The starting design is a 64-residue helical minibinder modelled against a cytochrome c domain-containing protein from Actinomycetes.

Target sequence: MALTLFARRPEPVEAPAPEPWPEIGETWKPEGVTIAQRYYNQANSVVLVYTADDGPHGTYYSVACLGCHYATRENGQRTYNTRYGLADAAKVANEHATTCRALPRDIPARPDDNTVRERLHSWVCGARHRDKDVQLCVSDLDLIRLTLQRTNAWIVDVLQQLVVDQPDVARIERSEYSDYVSYYARRLPEN

Starting design: MILEQLKILSKIKDFLNHKYSKIEKKILFGEPLSIEEIIKFGIITEELEQVKQEMEILKEELNQ

The two are predicted to dock like this:
């Protein structure tokens, strides 16, 4: 007891997160995601600020609580996202952390490839609308990145394969003057 | 060069179309728009039309 009270604290020796908090985020590195910040709710559950995109449209951040289902918005089926800069995402994460009392859940397991392909197929089909083709943006998946744990390149490869396998469901549109490629969910057939 | 201008405009078009698409999806699926989103959608729509028009002019010049 006395030795530990008056001895120097050992330095953190792991390649830790920037904060002196648990190793979640440093030792668990979900694929396709970069964890930027960690907050702790009232029950010591982690609230993450993360980004999944270094794409041509800029960097944006998402928030997910590993205690409750906050920031997945219980509706991960939405095909659009509100973009947060780091300061806005940090504010949202901190505000949630100060009021949330949810107990810690297990960190999300990385699903197998077939499970992710099924989820992406459902996402594409859910984006279809009767009035027009709808652009599929990988950033539409930002609220569910932790449940996918796949890079943008992997997801794009799945979309490319879907265009080949089900051309009546999805299509590709190539930019005429750049190497940019857009993906669309084809509209639903008229009744 | 006309081609280099078309490449730049194409990237701007892709960026604007991405922003347009995010708000358009809310409209298609019956979700409410904020006043800020309504204003942004109008601005993005107008800018997108201007970029498309400039690209058409340059395409015609390129085909001379």
């Amino acid at each position: 007891m006395a030795l530990t009270l008056f001895a120097r604290r050992p330095e953190p020796v792991e390649a830790p997160a920037p904060e002196p908090w648990p190793e979640i985020g440093e030792t668990w590195k979900p694929e396709g995601v970069t964890i930027a910040q960690r907050y702790y709710n009232q029950a010591n559950s982690v609230v993450l600020v993360y980004t999944a995109d270094d794409g041509p449209h800029g960097t944006y951040y998402s928030v997910a609580c590993l205690g409750c289902h906050y920031a997945t918005r219980e509706n991960g089926q939405r095909t659009y996202n509100t973009r947060y800069g780091l300061a806005d995402a940090a504010k949202v994460a901190n505000e949630h952390a100060t009021t949330c009392r949810a107990l810690p859940r297990d960190i999300p397991a990385r699903p197998d490839d077939n499970t992710v392909r099924e989820r992406l197929h459902s996402w594409v089909c859910g984006a279809r609308h009767r009035d027009k083709d709808v652009q599929l943006c990988v950033s539409d998946l930002d609220l569910i990145r932790l449940t996918l744990q796949r890079t943008n390149a992997w997801i794009v490869d799945v979309l490319q394969q879907l265009v080949v396998d089900q051309p009546d469901v999805a299509r590709i549109e190539r930019s005429e003057y750049s190497d940019y490629v857009s993906y669309y969910a084809r509209r639903l057939p008229e009744n | 060069m006309i081609l280099e201008q078309l490449k730049i405009l194409s990237k701007i078009k892709d960026f604007l179309n991405h922003k347009y698409s995010k708000i358009e999806k809310k409209i298609l699926f019956g979700e409410p728009l904020s006043i800020e989103e309504i204003i942004k959608f109008g601005i993005i729509t107008e800018e997108l039309e201007q970029v498309k028009q400039e690209m058409e002019i340059l395409k015609e010049e390129l085909n001379q």

The binder's first helix makes most of the contacts, running from target Tyr177, past Cys137 and Asp140, to His129. The second helix also reaches target Tyr177. All structures and binding effects here are computed estimates that only experiments could confirm. Each variant carries substitutions in the binder and is compared with the reference, the best design so far.

What does Lys7Gln/Lys59Ile do to the starting design? Both lysines lie against target Tyr177, and Lys59 forms a salt bridge with target Glu176.

Result: The predicted effect is strongly negative, and the variant cannot be placed reliably. Isoleucine cannot form the salt bridge, a possible cause, though neither substitution is tested alone.

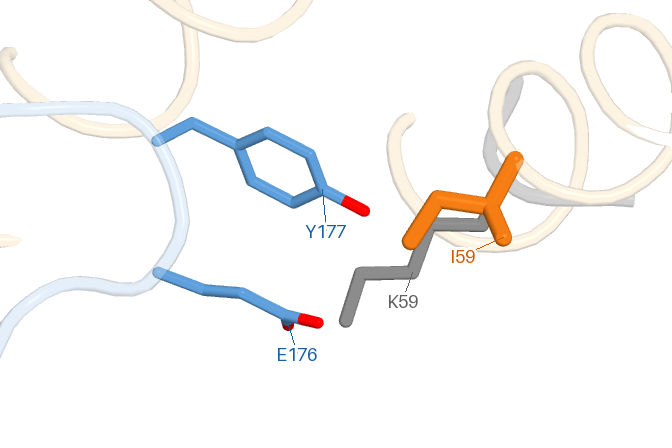
Lys59Ile overlaid on the reference pose near target Glu176 and Tyr177, with the old side chain gray, the new one orange and target residues blue, as in all close-ups. Dashes in these pictures mark polar contacts in a single prediction; a bond that most other predictions lack is treated as absent in the text.

How does Lys25Arg/Lys59Thr fare? Lys25 touches target Val134, hydrogen-bonds to the Gln135 backbone and pairs with Asp140, while Lys59 meets target Glu176 and Tyr177.

Result: Predicted binding is much weaker. Arg25 only grazes target Asp140, Thr59 hydrogen-bonds to Tyr177 without the Glu176 salt bridge, and binder Asn17 loses its hydrogen bond to target Tyr184. Keeping the charge at position 25 evidently does not guarantee keeping the contacts.

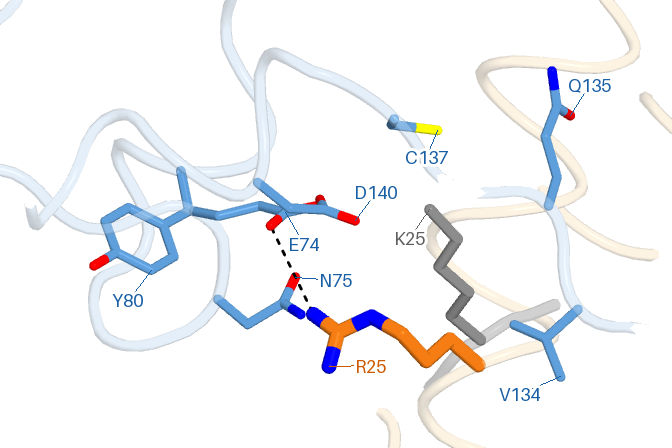
Lys25Arg with target Val134, Gln135 and Asp140.

What follows from Phe15Trp/Glu24Trp? Phe15 brushes target His57, and Glu24 forms a salt bridge with target Lys132.

Result: The pair is predicted to be highly deleterious, leaving no dependable binding arrangement. The lost charge pair or the bulk of either tryptophan could be responsible.

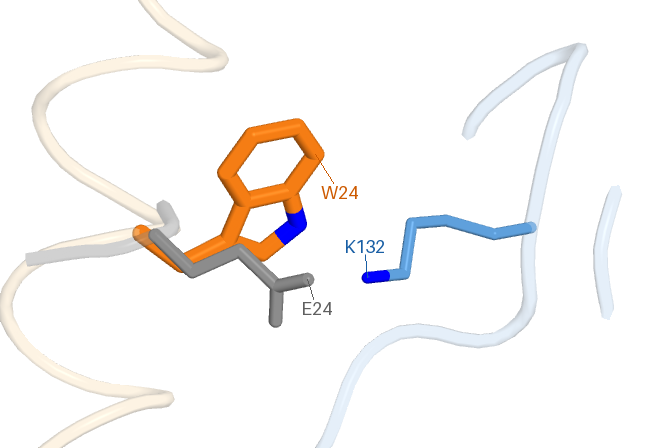
Glu24Trp beside target Lys132.

What is the effect of Asp14Glu/Glu24Pro? Asp14 rests against target Tyr180, and Glu24 pairs with target Lys132.

Result: Predicted binding is far weaker, and the binder's position is uncertain. Proline removes the charge and lacks the backbone NH that a helix needs, so it is the likelier cause, although the longer Glu14 may contribute.

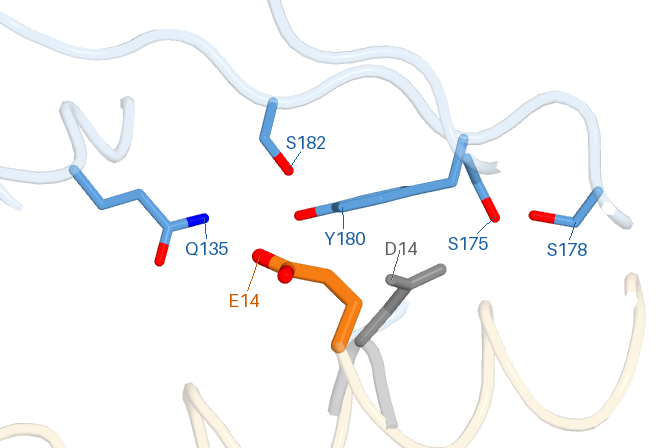
Asp14Glu overlaid on the reference pose near target Ser175, Ser178 and Tyr180.

How does Ser10Ala/His18Tyr compare? Ser10 hydrogen-bonds to target Ser175 and touches Tyr177, while His18 lies against target His57 and Cys137.

Result: The predicted effect is positive, and this variant becomes the reference. Ala10 gives up the hydrogen bond but still touches target Tyr177. Tyr18 keeps the histidine's contacts and adds a hydrogen bond to target Ser139. Tyrosine's longer reach and alanine's preference for helices may both help.

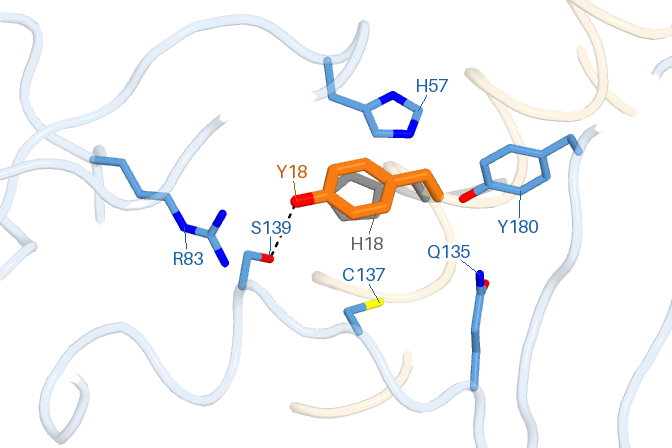
His18Tyr among target His57, Cys137 and Ser139.

What happens with Leu3Ile/Leu6Val? Both leucines sit against target Tyr177.

Result: The pair is predicted to be neutral, so the reference stays. Ile3 and Val6 both still touch the ring, suggesting that this patch accepts aliphatic side chains of similar or slightly smaller size.

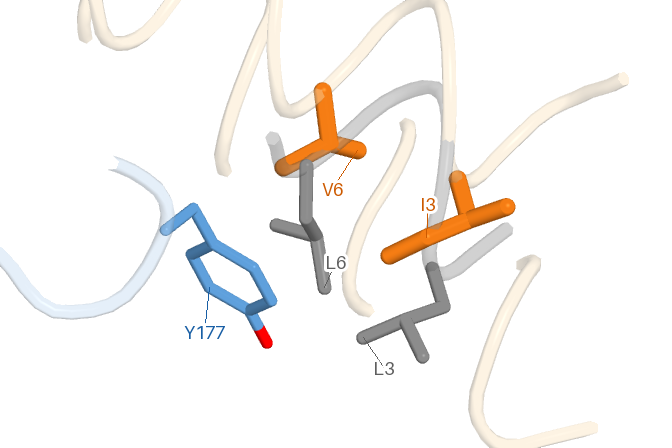
Leu3Ile and Leu6Val beside target Tyr177.

What does Lys25Gln/Glu37Gln change? Lys25 engages target Val134, Gln135 and Asp140, whereas Glu37 only skims target Asn81.

Result: Predicted binding is weaker. Gln25 keeps the contacts with target Val134 and the Gln135 backbone but loses the salt bridge, and Gln37 makes no lasting contact. Binder Glu31 gains contacts with target Arg78, including a backbone hydrogen bond, but these apparently do not offset the missing charge pair.

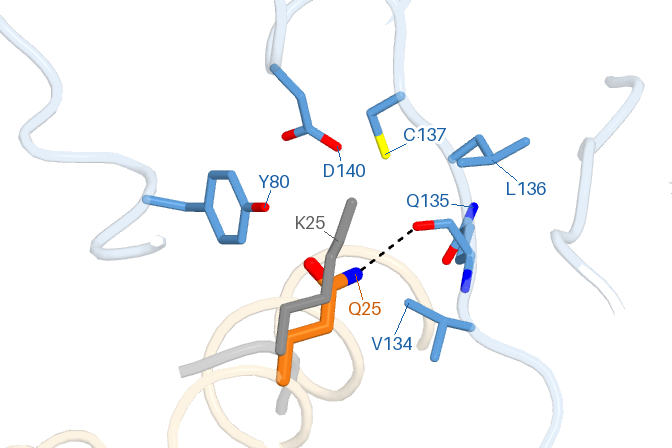
Lys25Gln with target Val134, Gln135 and Asp140.

How does Leu6Phe/Met55Phe turn out? Leu6 and Met55 meet target Tyr177 from different helices.

Result: The predicted effect is strongly negative, with no trustworthy placement of the binder. Rigid rings may crowd a spot that the more adaptable aliphatic chains fit.

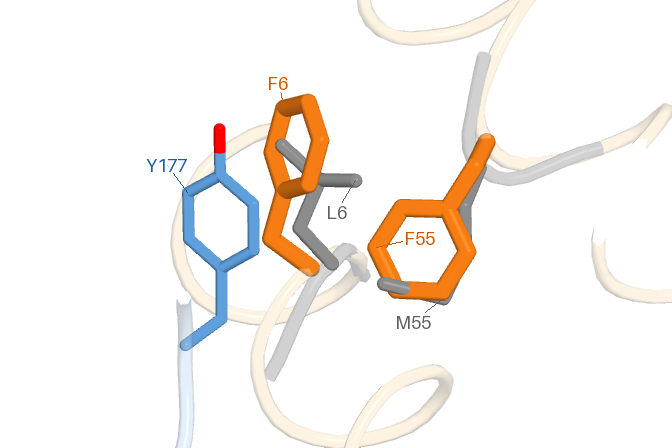
Leu6Phe and Met55Phe overlaid on the reference pose at target Tyr177.

What comes of Leu28His/Glu36His? Leu28 lies against target His129 and Lys132, and its backbone hydrogen-bonds to His129. Glu36 has no consistent target partner.

Result: The pair is predicted to be deleterious. His28 touches the same residues but loses the hydrogen bond, binder Phe29 loses contact with target His129, and His36 remains unengaged. The polar ring probably seats this end of the helix less well than leucine does.

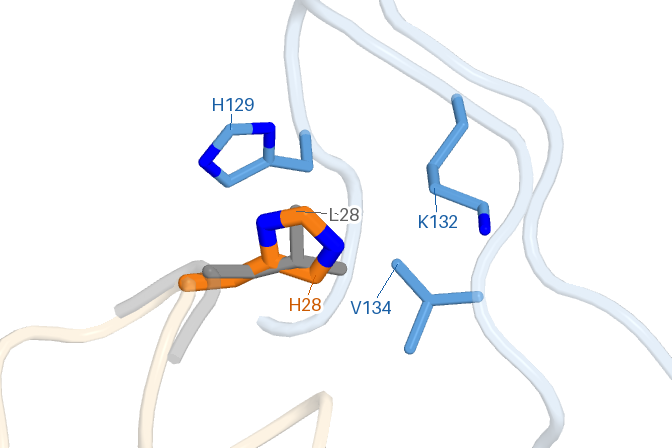
Leu28His near target His129 and Lys132.

What is predicted for Asp14Pro/Glu24Arg? In the current reference, Asp14 hydrogen-bonds to target Ser175 and Ser178 and touches Tyr180, while Glu24 pairs with target Lys132.

Result: Predicted binding is much weaker, and no reliable complex emerges. Either substitution could explain this: proline removes the carboxylate and may distort the helix, and arginine puts a positive charge next to the target's lysine.

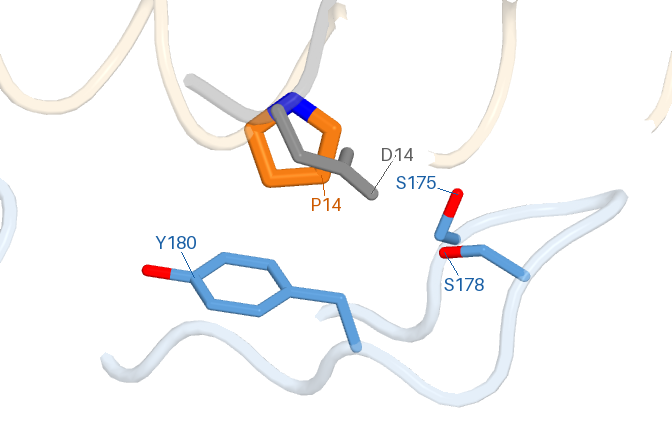
Asp14Pro overlaid on the reference pose near target Ser175, Ser178 and Tyr180.

How does Ser21Asp/Phe29Gly affect the design? Ser21 touches target Gln135, and Phe29 rests against target Ala127 and His129.

Result: The predicted effect is severely negative, and the binding arrangement is unresolved. Glycine removes the ring and may loosen the helix end, while aspartate brings a charge into a possibly tight spot.

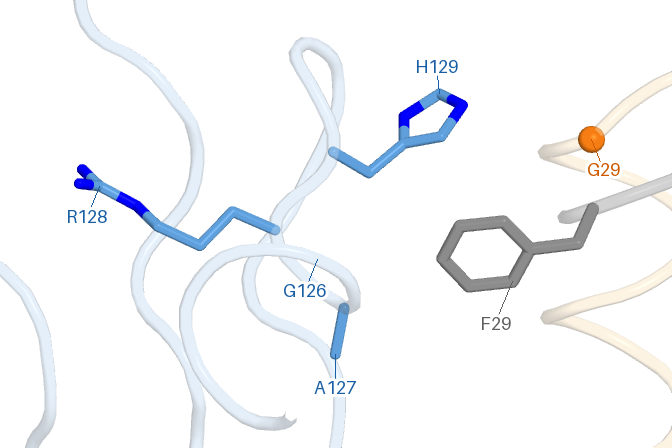
Phe29Gly beside target Ala127 and His129.

What about Leu6Trp/Ile35Tyr? Leu6 contacts target Tyr177, and Ile35 has no regular contact with the target.

Result: The pair is predicted to be strongly deleterious, with no credible placement. Together with the Phe6 variant, this suggests that position 6 has little room for a ring, although both came with another substitution.

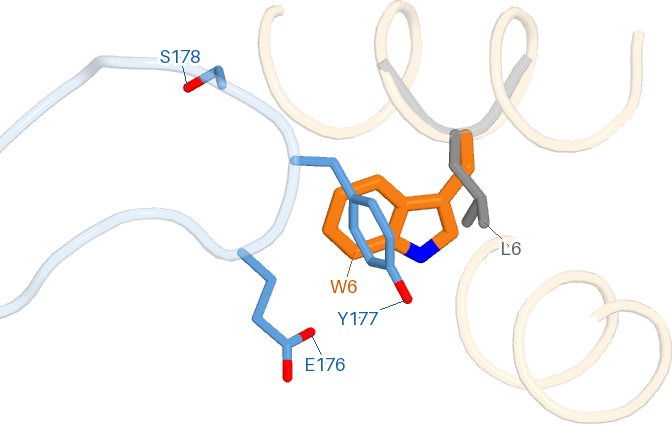
Leu6Trp overlaid on the reference pose near target Glu176, Tyr177 and Ser178.

What does Lys7Gln/Phe15Leu bring? Lys7 lies against target Tyr177, and Phe15 against target His57.

Result: The pair is predicted to be beneficial and joins Ala10 and Tyr18 in the new reference. Gln7 still touches target Tyr177, Leu15 contacts both Pro56 and His57, and binder Tyr18 gains a hydrogen bond to target Asp54. Leucine may fit this loop better, though the credit cannot be divided. Gln7 being acceptable here also points to Lys59Ile as the likelier problem in the first variant.

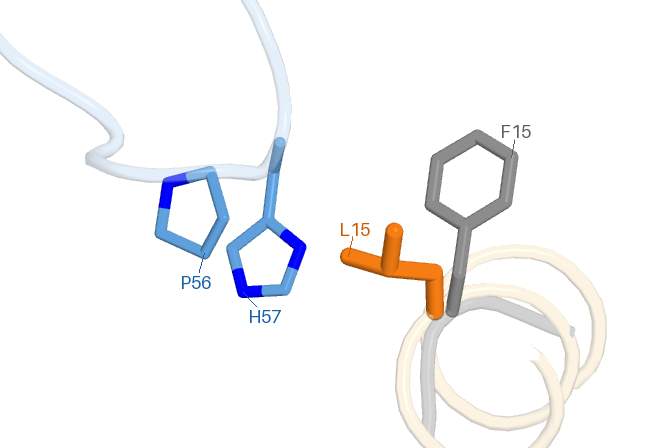
Phe15Leu with target Pro56 and His57.

How does Leu15Tyr/Lys22Phe perform? Leu15 touches target Pro56 and His57. Lys22 touches target Cys137, hydrogen-bonds to Ser139 and forms a salt bridge with Asp140.

Result: Predicted binding is weaker. Tyr15 retains only target His57, and Phe22 trades the lysine's partners for target Arg83. Hydrogen bonds from binder Asp14 to target Ser175 and from binder Tyr18 to target Asp54 also disappear. Nonpolar contact seems a poor replacement for the lysine's polar links.

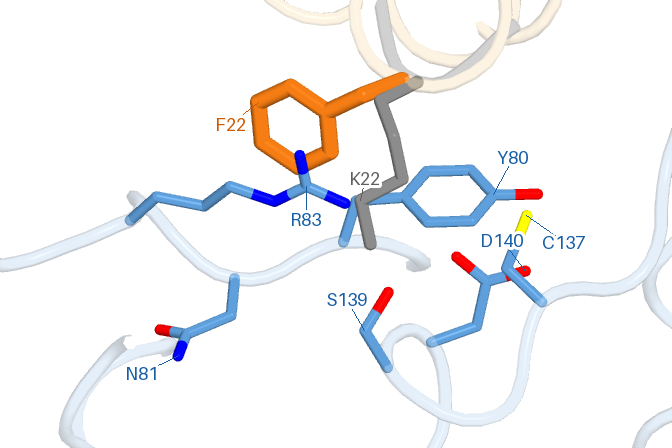
Lys22Phe near target Arg83, Ser139 and Asp140.

What happens with Lys22Phe/Lys40Ala? Lys22 again starts out engaging target Cys137, Ser139 and Asp140, while Lys40 has no persistent target contact.

Result: The predicted effect is negative. Phe22 lies against target Tyr80 and Arg83, Ala40 stays unengaged, and the same hydrogen bonds from binder Asp14 and Tyr18 are lost. Lys22Phe is shared with the previous variant, making it the probable cause in both.

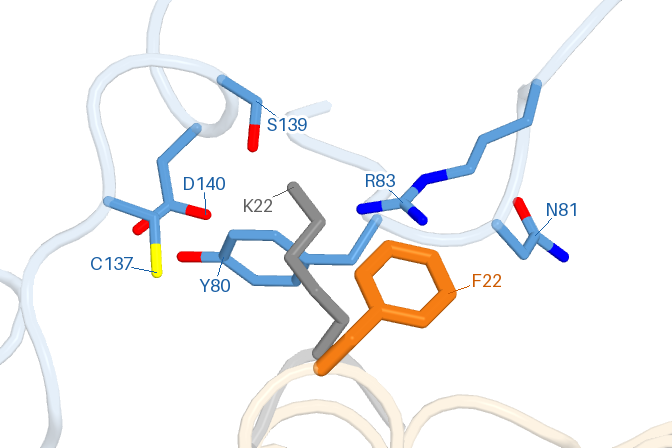
Lys22Phe with target Tyr80, Arg83, Ser139 and Asp140.

What is the outcome of Tyr18Met/Ile23Ala? Tyr18 hydrogen-bonds to target Asp54 and Ser139 and touches His57 and Cys137. Ile23 makes no sustained target contact.

Result: Predicted binding is far weaker. Met18 keeps only target Cys137, and Ala23 gains no partner. Binder Ser21 loses a hydrogen bond to target Gln135, and binder Lys22 loses contact with target Cys137. Removing the ring and hydroxyl probably unsettles this region, though Ala23 could also affect the binder's fold.

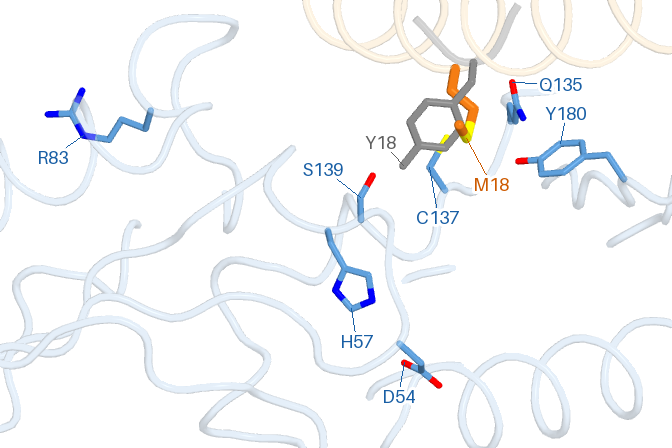
Tyr18Met among target Asp54, His57, Cys137 and Ser139.

How does Tyr18Phe/Phe29Met fare? Tyr18 engages target Asp54, His57, Cys137 and Ser139, and Phe29 lies against target Ala127 and His129.

Result: The pair is predicted to be strongly deleterious. Phe18 keeps target His57 and Cys137 but, lacking a hydroxyl, loses the hydrogen bonds. Met29 hardly reaches target Ala127, and binder Lys22 again leaves target Cys137. The hydroxyl probably matters, but the loss of the ring at position 29 may share the blame.

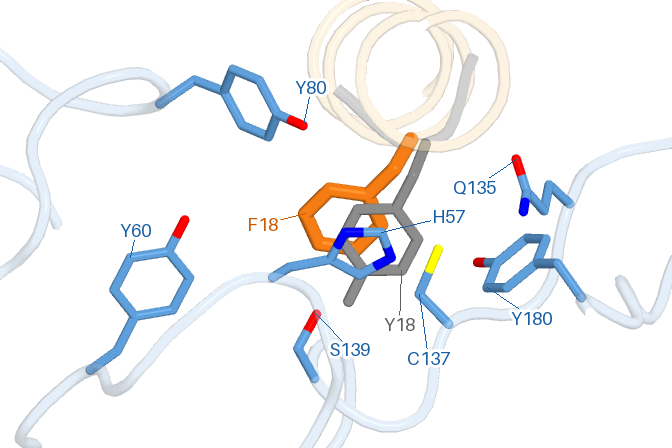
Tyr18Phe with target His57, Cys137 and Ser139.

The best design overall carries Lys7Gln/Ser10Ala/Phe15Leu/His18Tyr. Its predicted binding is much stronger than that of the starting design, and its interface is modelled with confidence.

Final design: MILEQLQILAKIKDLLNYKYSKIEKKILFGEPLSIEEIIKFGIITEELEQVKQEMEILKEELNQ

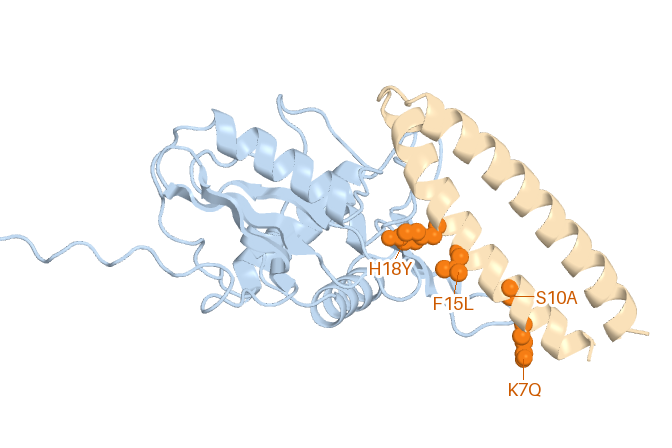
The final complex, with the target pale blue, the binder pale orange and side chains that differ from the start as orange spheres.

For this target, the predictions favor a long helix with a polar center and nonpolar contacts at both ends. At the center, they favor binder Tyr18, whose ring meets target His57 and Cys137 and whose hydroxyl can reach Asp54 and Ser139, with leucine nearby at position 15. Binder Asp14, Asn17 and Ser21 add hydrogen bonds. The preferred charges complement the target's: binder Lys22 and Lys25 for Asp140, binder Glu24 for Lys132, and binder Lys59 for Glu176.

Around target Tyr177, the predictions favor modest aliphatic side chains at binder positions 3 and 6, along with Gln7, Ala10 and Met55. Near target His129, they favor binder Leu28 and Phe29. They disfavor prolines within the contact helix, aromatic rings at binder positions 6 and 22, removal of the Tyr18 hydroxyl or the Phe29 ring, and broken salt bridges. Because every variant pairs substitutions, these preferences for individual positions remain inferences.